Reading a Binding Site on a Phasin Protein

What would you put against a tryptophan? The target, a phasin protein from Bauldia litoralis, has only one in the chain shown, and it sits on a helix among lysine and arginine. Nearby, the same surface offers greasy leucine and phenylalanine, then acidic side chains, so one small binder has to answer several kinds of chemistry. Phasins are best known for coating the storage granules of bacterial polyesters.

Nothing here was tested at the bench: the structures, and every effect on binding, are a model's predictions.

Target sequence: MKDFDDFVADVLEGVKALAVGALKDYTQQLTTDAGSFLESTQEKVERWGNALAEGQLTAQEFSFLMKSQKDLAILASLAAAGITAARLKRLRDDLMELIIGRAIGFFAPGG
Starting binder: QSPPAALRALEREERGDFLFDFLVKRRAAARAGRPIAPADVEELRERTRAVRANLGPDDEDFLDFLESLLRESA

Predicted starting complex, target first:
Amino acid sequence: MKDFDDFVADVLEGVKALAVGALKDYTQQLTTDAGSFLESTQEKVERWGNALAEGQLTAQEFSFLMKSQKDLAILASLAAAGITAARLKRLRDDLMELIIGRAIGFFAPGG
Amino acid sequence: QSPPAALRALEREERGDFLFDFLVKRRAAARAGRPIAPADVEELRERTRAVRANLGPDDEDFLDFLESLLRESA
């Protein structure tokens, strides 16, 4: 079984792709905030990811479970850096989609 | 009145756990060729009502999913 730390490392590599344009100078804050979210949801991500891997959940069901945890993505480092509330809301959605996509590939490779 | 912060954190944790348990039960019923138990649908209805009554910021997608799931299961 793949380690949660390996999953976090995979997500944080993907987070660099979110740091484009006006956000390119905030890559550290993005990775800090993504890491904080994954730590706060670790037990659920592992449990639901394993259920996905075992065929107990579809990818769509896994996606909605993860989305139910969206309000835990506070993005405190980005907020402290001055990112507006409107942009934080959009980034929260983008971050959730990134994490969900990476988790599906990580826990249920090949599909 | 808003519940204390500790109760709101508990409600967030329970949302995921309830939804996961419901989805697993739904899949098991489908594999057996049976509808999901009426008691489980009633619990989904009660949870959906509770979310609607205490809707917080950014809960709209979650509520929409619960309502869609309730329509499919009713």

The tryptophan is Trp48. In the starting design, the binder's Phe20 packs on it, while the binder's Asp17 forms a salt bridge with the target's Arg47. Most of the binder's contacts come from helix 1; the rest come from helix 3 and the loop before it. Each variant below changes one or two binder residues in the template, the best design so far.

1. Does the binder's Arg27, on helix 1, need its charge? Try R27Q. The variant comes out level with the template in the prediction, so the template stays. Arg27 hydrogen-bonds to the backbone of the target's Gln56 and forms a salt bridge with the target's Glu61. Gln27 loses the salt bridge but hydrogen-bonds to the backbone of the target's Gly55 and still packs on Gln56. Perhaps the polar contact that remains makes up for the lost charge pair.

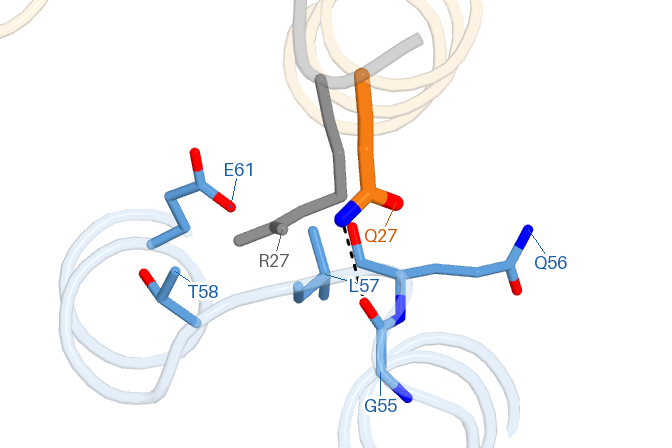
R27Q on the binder, with the old side chain in gray, the new one in orange and the target's Gly55, Gln56 and Glu61 in blue. Each close-up shows one of several predicted models, with close polar atoms joined by dashes; a bond that most other predictions lack is treated as absent in the text.

2. What if two acids on helix 1 give way to uncharged side chains, E13A and D17M together? This variant comes out ahead in the prediction and becomes the template. Asp17 had a salt bridge with the target's Arg47; Met17 instead packs on the target's Lys44, Arg47 and Trp48. Ala13 only skirts Lys44 and Gln69. A flexible, greasy side chain plausibly suits Trp48, but the two edits share the credit.

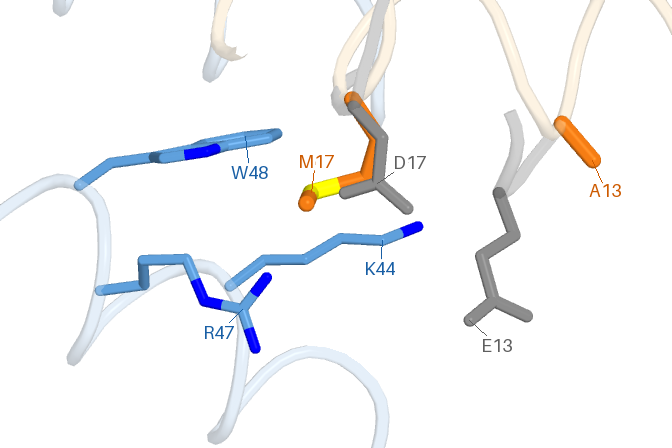
D17M and E13A on the binder, near the target's Lys44, Arg47 and Trp48.

3. Can helix 1 take a polar side chain at 23, and the loop a large aromatic at 58? The edits are L23Q and D58W. The variant is far less likely to bind, by the model, and the template holds. Leu23 packs on the target's Leu57 and Glu61, and Asp58 pairs with the target's Lys70. The new pair gives no pose clear enough to read contacts from. Losing a greasy side chain and a negative charge may both hurt, though the edits can't be separated.

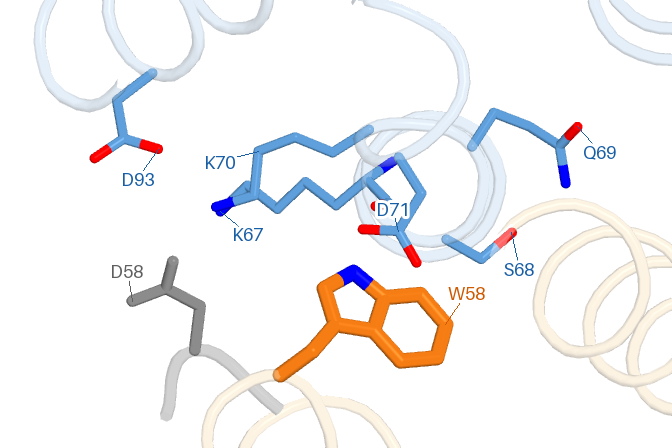
D58W on the binder, laid onto the earlier design's pose, near the target's Ser68, Lys70 and Asp93.

4. Is a longer acid in the loop, with a smaller greasy residue on helix 3, any better? Take D58E with F62L. The variant comes out behind in the prediction, and the template is kept. Glu58 keeps the salt bridge with the target's Lys70 and stays near the like-charged Asp93. Leu62 lies close to the target's Ser68, much as Phe62 did, but no longer near Phe64. Elsewhere the binder's Arg12 and Leu23 even gain contacts, so the contacts don't explain the drop.

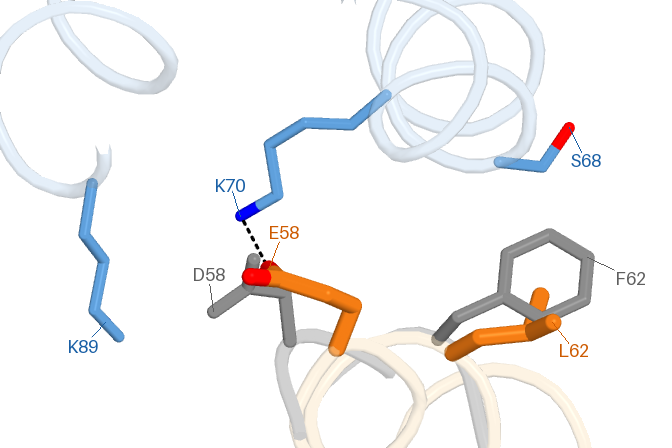
D58E and F62L on the binder, with the old binder laid onto the new pose, near the target's Ser68, Lys70 and Lys89.

5. Should position 17 on helix 1 go back to an acid, while position 31, further along, loses its charge? That is M17D with R31N. The variant is more likely to bind, by the model, and is the new template. Met17's packing on the target's Lys44, Arg47 and Trp48 gives way to a salt bridge between Asp17 and Arg47. Asn31 has no steady contact, where Arg31 merely neared Gln56. The binder's Arg26 gains a salt bridge with the target's Glu61, while Asp58 loses its own with Lys70. An acid fits this basic patch, but the gain belongs to the pair.

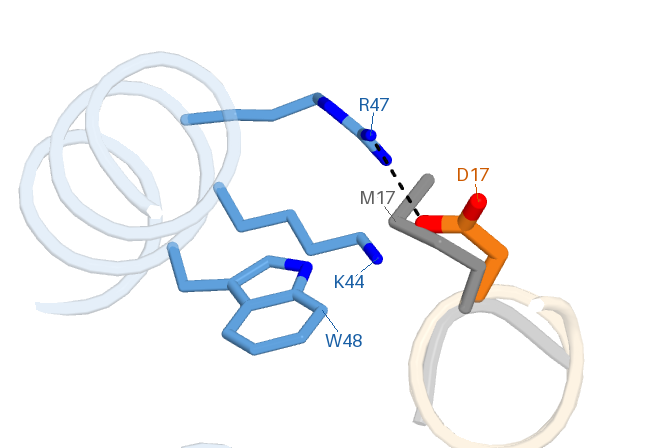
M17D on the binder, near the target's Lys44, Arg47 and Trp48.

6. What can one hydroxyl do on helix 3? Here F65Y is the only edit. The variant comes out far ahead in the prediction and becomes the template. Phe65 packs on the target's Phe64, and so does Tyr65. The added polar group is the likely source of the gain, but the contacts show no new partner for it.

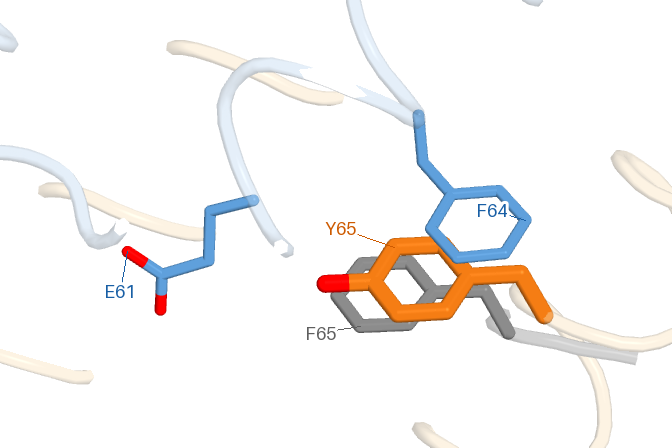
F65Y on the binder, near the target's Glu61 and Phe64.

7. Suppose the loop gains an acid and the hydroxyl goes away again: G56E and Y65F. The variant comes out behind in the prediction, and the template stays. Gly56 touches nothing steadily; Glu56 comes close to the target's Asp71, where like charges should repel. Phe65 still packs on the target's Phe64, and the binder's Arg15 gains a hydrogen bond to the backbone of Ser68. Either edit could be to blame.

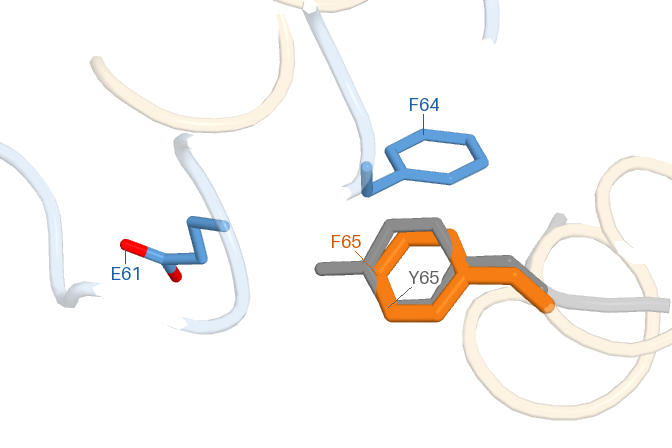
Y65F on the binder, near the target's Glu61 and Phe64.

8. Is a residue that touches nothing free to change? Test D59Y, at the start of helix 3. The variant is far less likely to bind, by the model, and is set aside. Asp59 has no steady contact with the target, and the modelled variant gives no pose to trust. Tyrosine is much bulkier and lacks the charge, which may matter, but the contacts can't say how.

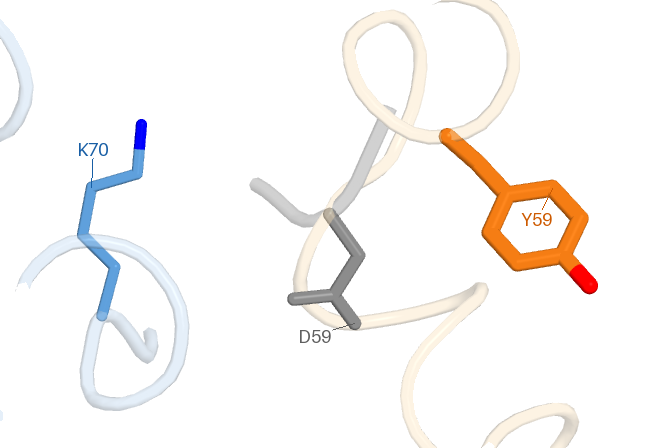
D59Y on the binder, laid onto the earlier design's pose, near the target's Lys70.

9. How much of Phe20's bulk is needed on helix 1, and can the loop take a tryptophan here? The edits are F20V and D58W. This variant falls far behind in the prediction, and the template remains. Phe20 packs on the target's Trp48, Ala51, Leu57 and Leu65; Val20 reaches only Leu57. Trp58 packs on Ser68 but gives up Asp58's salt bridge with the target's Arg92. The whole pose shifts, and Tyr65 moves onto the target's Glu61. The smaller side chain probably leaves the greasy patch underfilled, though the blame is shared.

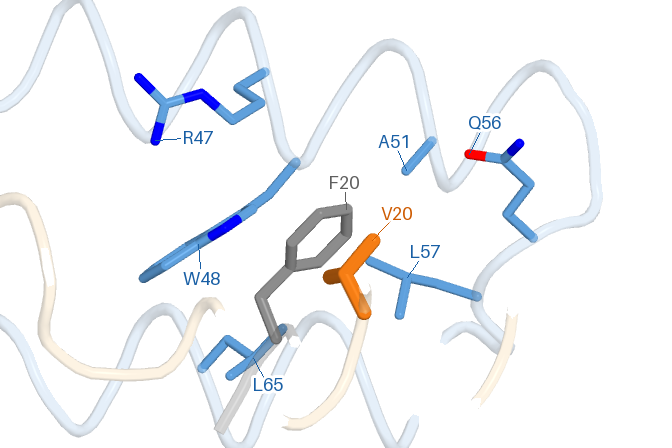
F20V on the binder, near the target's Trp48, Ala51, Leu57 and Leu65.

10. Would an acid at 31 on helix 1 help if Tyr65 on helix 3 also becomes phenylalanine? These are N31D and Y65F. The variant is less likely to bind, by the model, and the template is unchanged. Neither Asn31 nor Asp31 holds a steady contact. Phe65 packs on the target's Phe64, as Tyr65 does, and also on Glu61. The missing hydroxyl is a reasonable suspect, but this pair can't prove it.

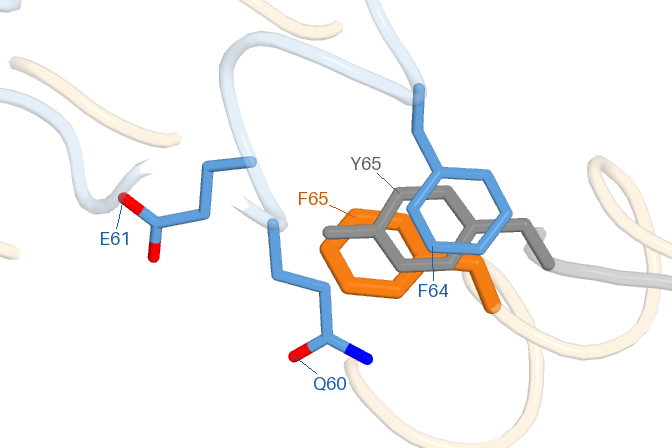
Y65F on the binder, near the target's Gln60, Glu61 and Phe64.

11. What happens when helix 1 gets a larger residue at 13 and a much smaller one at 27? Consider A13V with R27A. The variant comes out far behind in the prediction, and the template holds. Ala13's backbone hydrogen bond to the target's Lys44 disappears. Arg27 gives up its hydrogen bond to the backbone of Gln56 and its salt bridge with Glu61, leaving Ala27 merely near Gln56. Alanine's side chain can do neither job, which may be much of the loss.

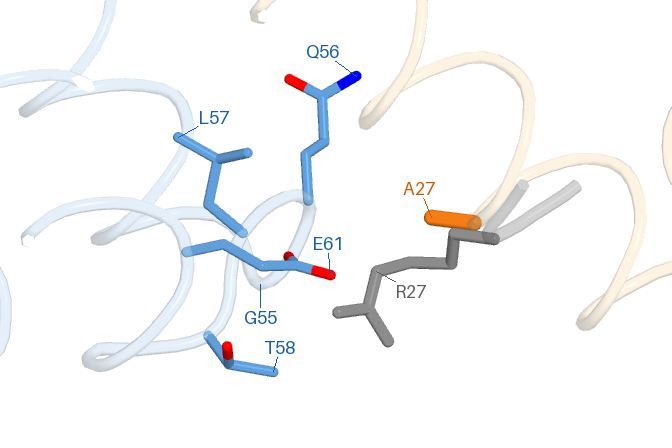
R27A on the binder, near the target's Gly55, Gln56 and Glu61.

12. Could an aromatic replace Arg27 on helix 1, with a branched residue at 62 on helix 3? The edits are R27Y and F62I. By the model, this variant is far less likely to bind, and the template stays. Arg27 holds the target's Gln56 and Glu61, while Phe62 packs on Ser68. With no dependable pose for the new pair, its contacts can't be compared. Loss of the positive charge near Glu61 may contribute.

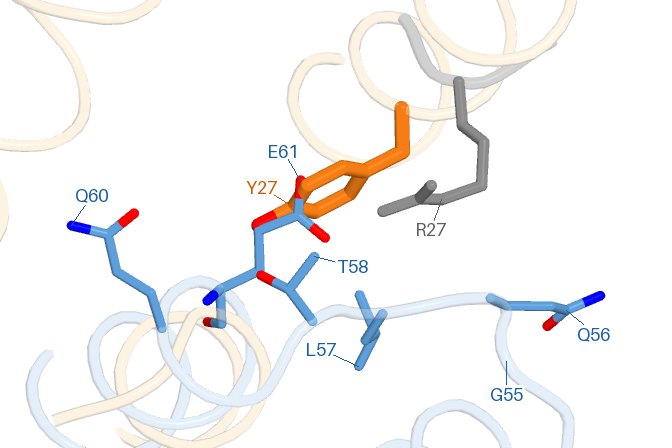
R27Y on the binder, laid onto the earlier design's pose, near the target's Gln56, Gln60 and Glu61.

13. Leucine and isoleucine have the same atoms, so does swapping them on helix 1 matter? The only edit is L19I. In the prediction it comes out far behind, and the template is kept. Both side chains pack on the target's Phe64 and Leu65. Elsewhere, the binder's Arg15 no longer packs on Ser68, nor Asp58 on Arg92. With size and greasiness matched, the difference in shape is the likeliest cause.

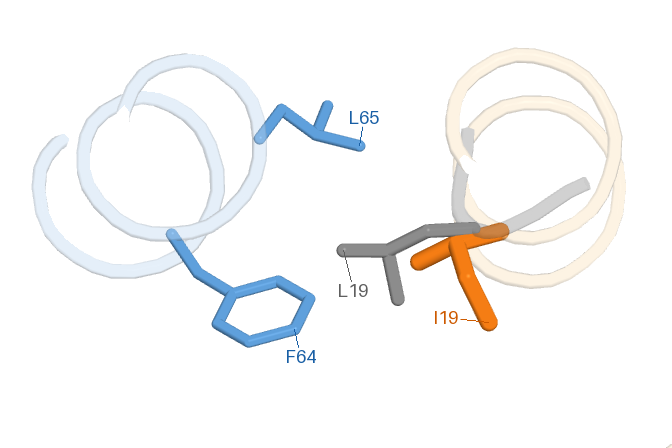
L19I on the binder, near the target's Phe64 and Leu65.

14. Can the greasy stripe of helix 1 accept a charge and a polar ring? Now it is L19R and L23Y. The variant is much less likely to bind, by the model, and goes no further. Leu19 packs on the target's Phe64 and Leu65, and Leu23 on Glu61 and Leu65. The new pair has no reliable pose. A charge facing greasy side chains is a plausible problem, but the edits aren't separated.

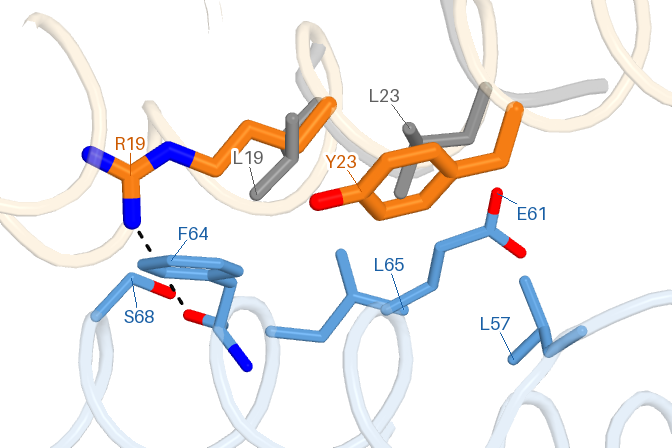
L23Y and L19R on the binder, near the target's Glu61, Phe64 and Leu65.

15. What if Arg27 on helix 1 becomes a shorter polar residue, while the acid at 61 on helix 3 grows longer? That is R27N with D61E. The variant comes out ahead in the prediction and is the new template. Asn27 keeps a hydrogen bond to the backbone of the target's Gln56 and swaps the salt bridge with Glu61 for a hydrogen bond. Asp61 only came near Phe64 and Lys67; Glu61 of the binder forms salt bridges with the target's Lys67 and Lys70, despite lying near the like-charged Glu97. The longer acid's reach probably helps, but the gain is shared.

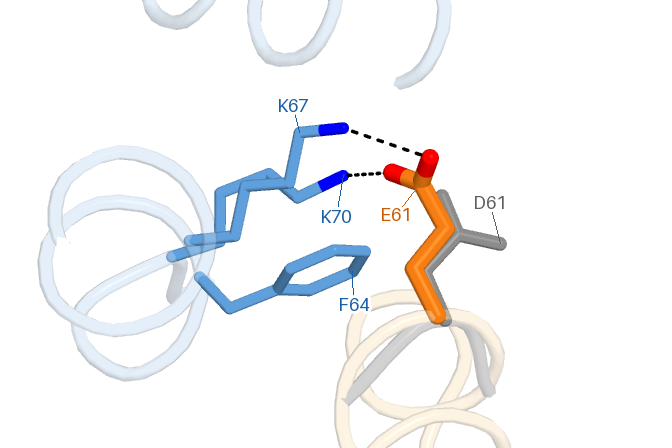
D61E on the binder, near the target's Phe64, Lys67 and Lys70.

16. Would an acid do at 27 on helix 1, and another ring at 65 on helix 3? Look at N27D and Y65H. This variant is far less likely to bind, by the model, and the template remains. Asn27's hydrogen bonds to the target's Gln56 and Glu61 are lost, and Asp27 only comes near Gln56. His65 still packs on Phe64. The binder's Arg8 also loses its salt bridge with the target's Asp71. Putting a negative charge near Glu61 probably hurts, but histidine may hurt too.

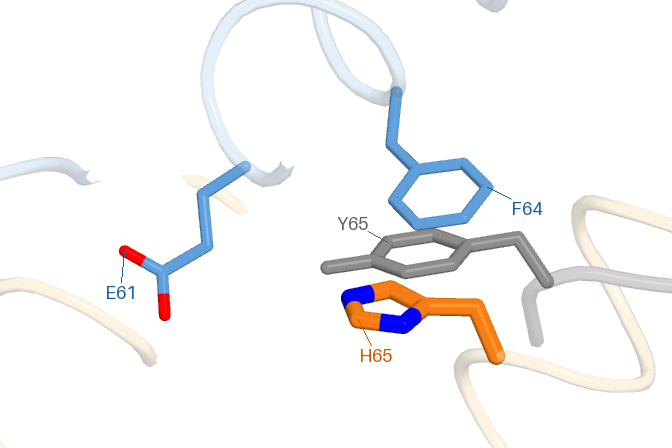
Y65H on the binder, near the target's Glu61 and Phe64.

17. Is the hydroxyl at 65 on helix 3 still worth having? Now Y65F stands alone. The variant falls far behind in the prediction, and the template stays. Phe65 packs on the target's Phe64 just as Tyr65 does, so the loss follows from removing one hydroxyl. Away from the edit, the binder's Arg8 and Arg12 lose contacts with the target's Leu72, Gln69 and Lys70. How the hydroxyl supports them is not visible.

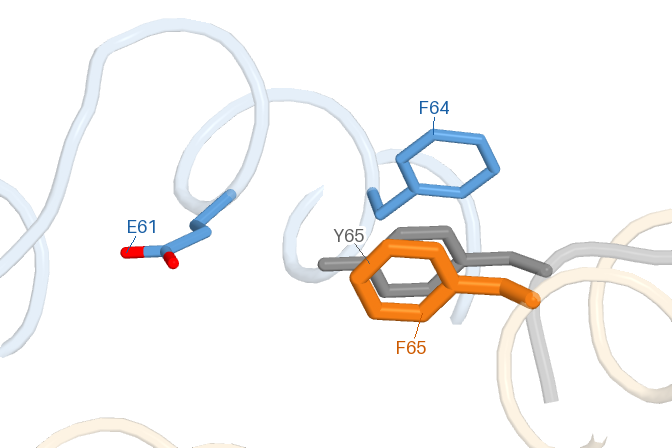
Y65F on the binder, near the target's Glu61 and Phe64, in the later template.

18. What if the charge at 61 on helix 3 is reversed? The single edit is E61K. By the model the variant is far less likely to bind, and the template is kept. Glu61 of the binder has salt bridges with the target's Lys67 and Lys70; Lys61 has neither and packs on Phe64 instead. A positive charge facing two lysines is the probable cause, even though it also removes the like-charge contact with the target's Glu97.

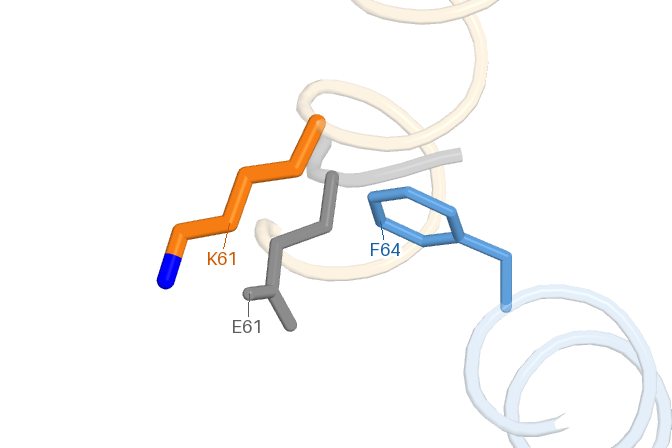
E61K on the binder, with the old binder laid onto the new pose, near the target's Phe64.

The best design overall is the variant with R27N and D61E. Compared with the start it carries E13A, R27N, R31N, D61E and F65Y, with Asp17 restored, and it comes out far ahead in the prediction.

Final binder: QSPPAALRALERAERGDFLFDFLVKRNAAANAGRPIAPADVEELRERTRAVRANLGPDDEEFLDYLESLLRESA

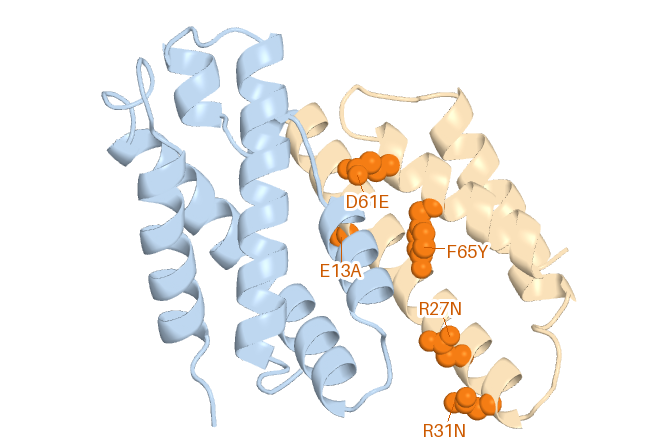
The whole final complex, with the target in pale blue, the binder in pale orange and the side chains that differ from the start as orange spheres.

So what does this target want from a binder? The predictions favor a greasy stripe on helix 1: Leu19, Phe20 and Leu23 against the target's Trp48, Leu57, Phe64 and Leu65. Leu19 has the firmest support, since isoleucine alone costs a great deal; the replacements at 20 and 23 failed only in pairs.

Around that stripe, charge should answer charge. An acid at 61 suits the target's Lys67 and Lys70, and a lysine there is strongly disfavored. An acid at 17 suits Lys44 and Arg47, though methionine also did well in a pair. Asp58 is best left alone, on evidence from pairs only. In the final model, Arg8 and Arg12 pair with the target's Asp71, and Arg26 with Glu61.

At 27, favor a side chain that can hydrogen-bond near Gln56 and Glu61: arginine and glutamine rank level, and asparagine is in the best design. Alanine, tyrosine and aspartate appear only in losing pairs. At 65, choose tyrosine over phenylalanine, a preference that single edits show in both directions. Keep Phe62 too, with the caution that its replacements were never tried alone. Finally, don't assume a residue without contacts is free to change: Asp59 touches nothing steadily, yet tyrosine there is predicted to be very costly.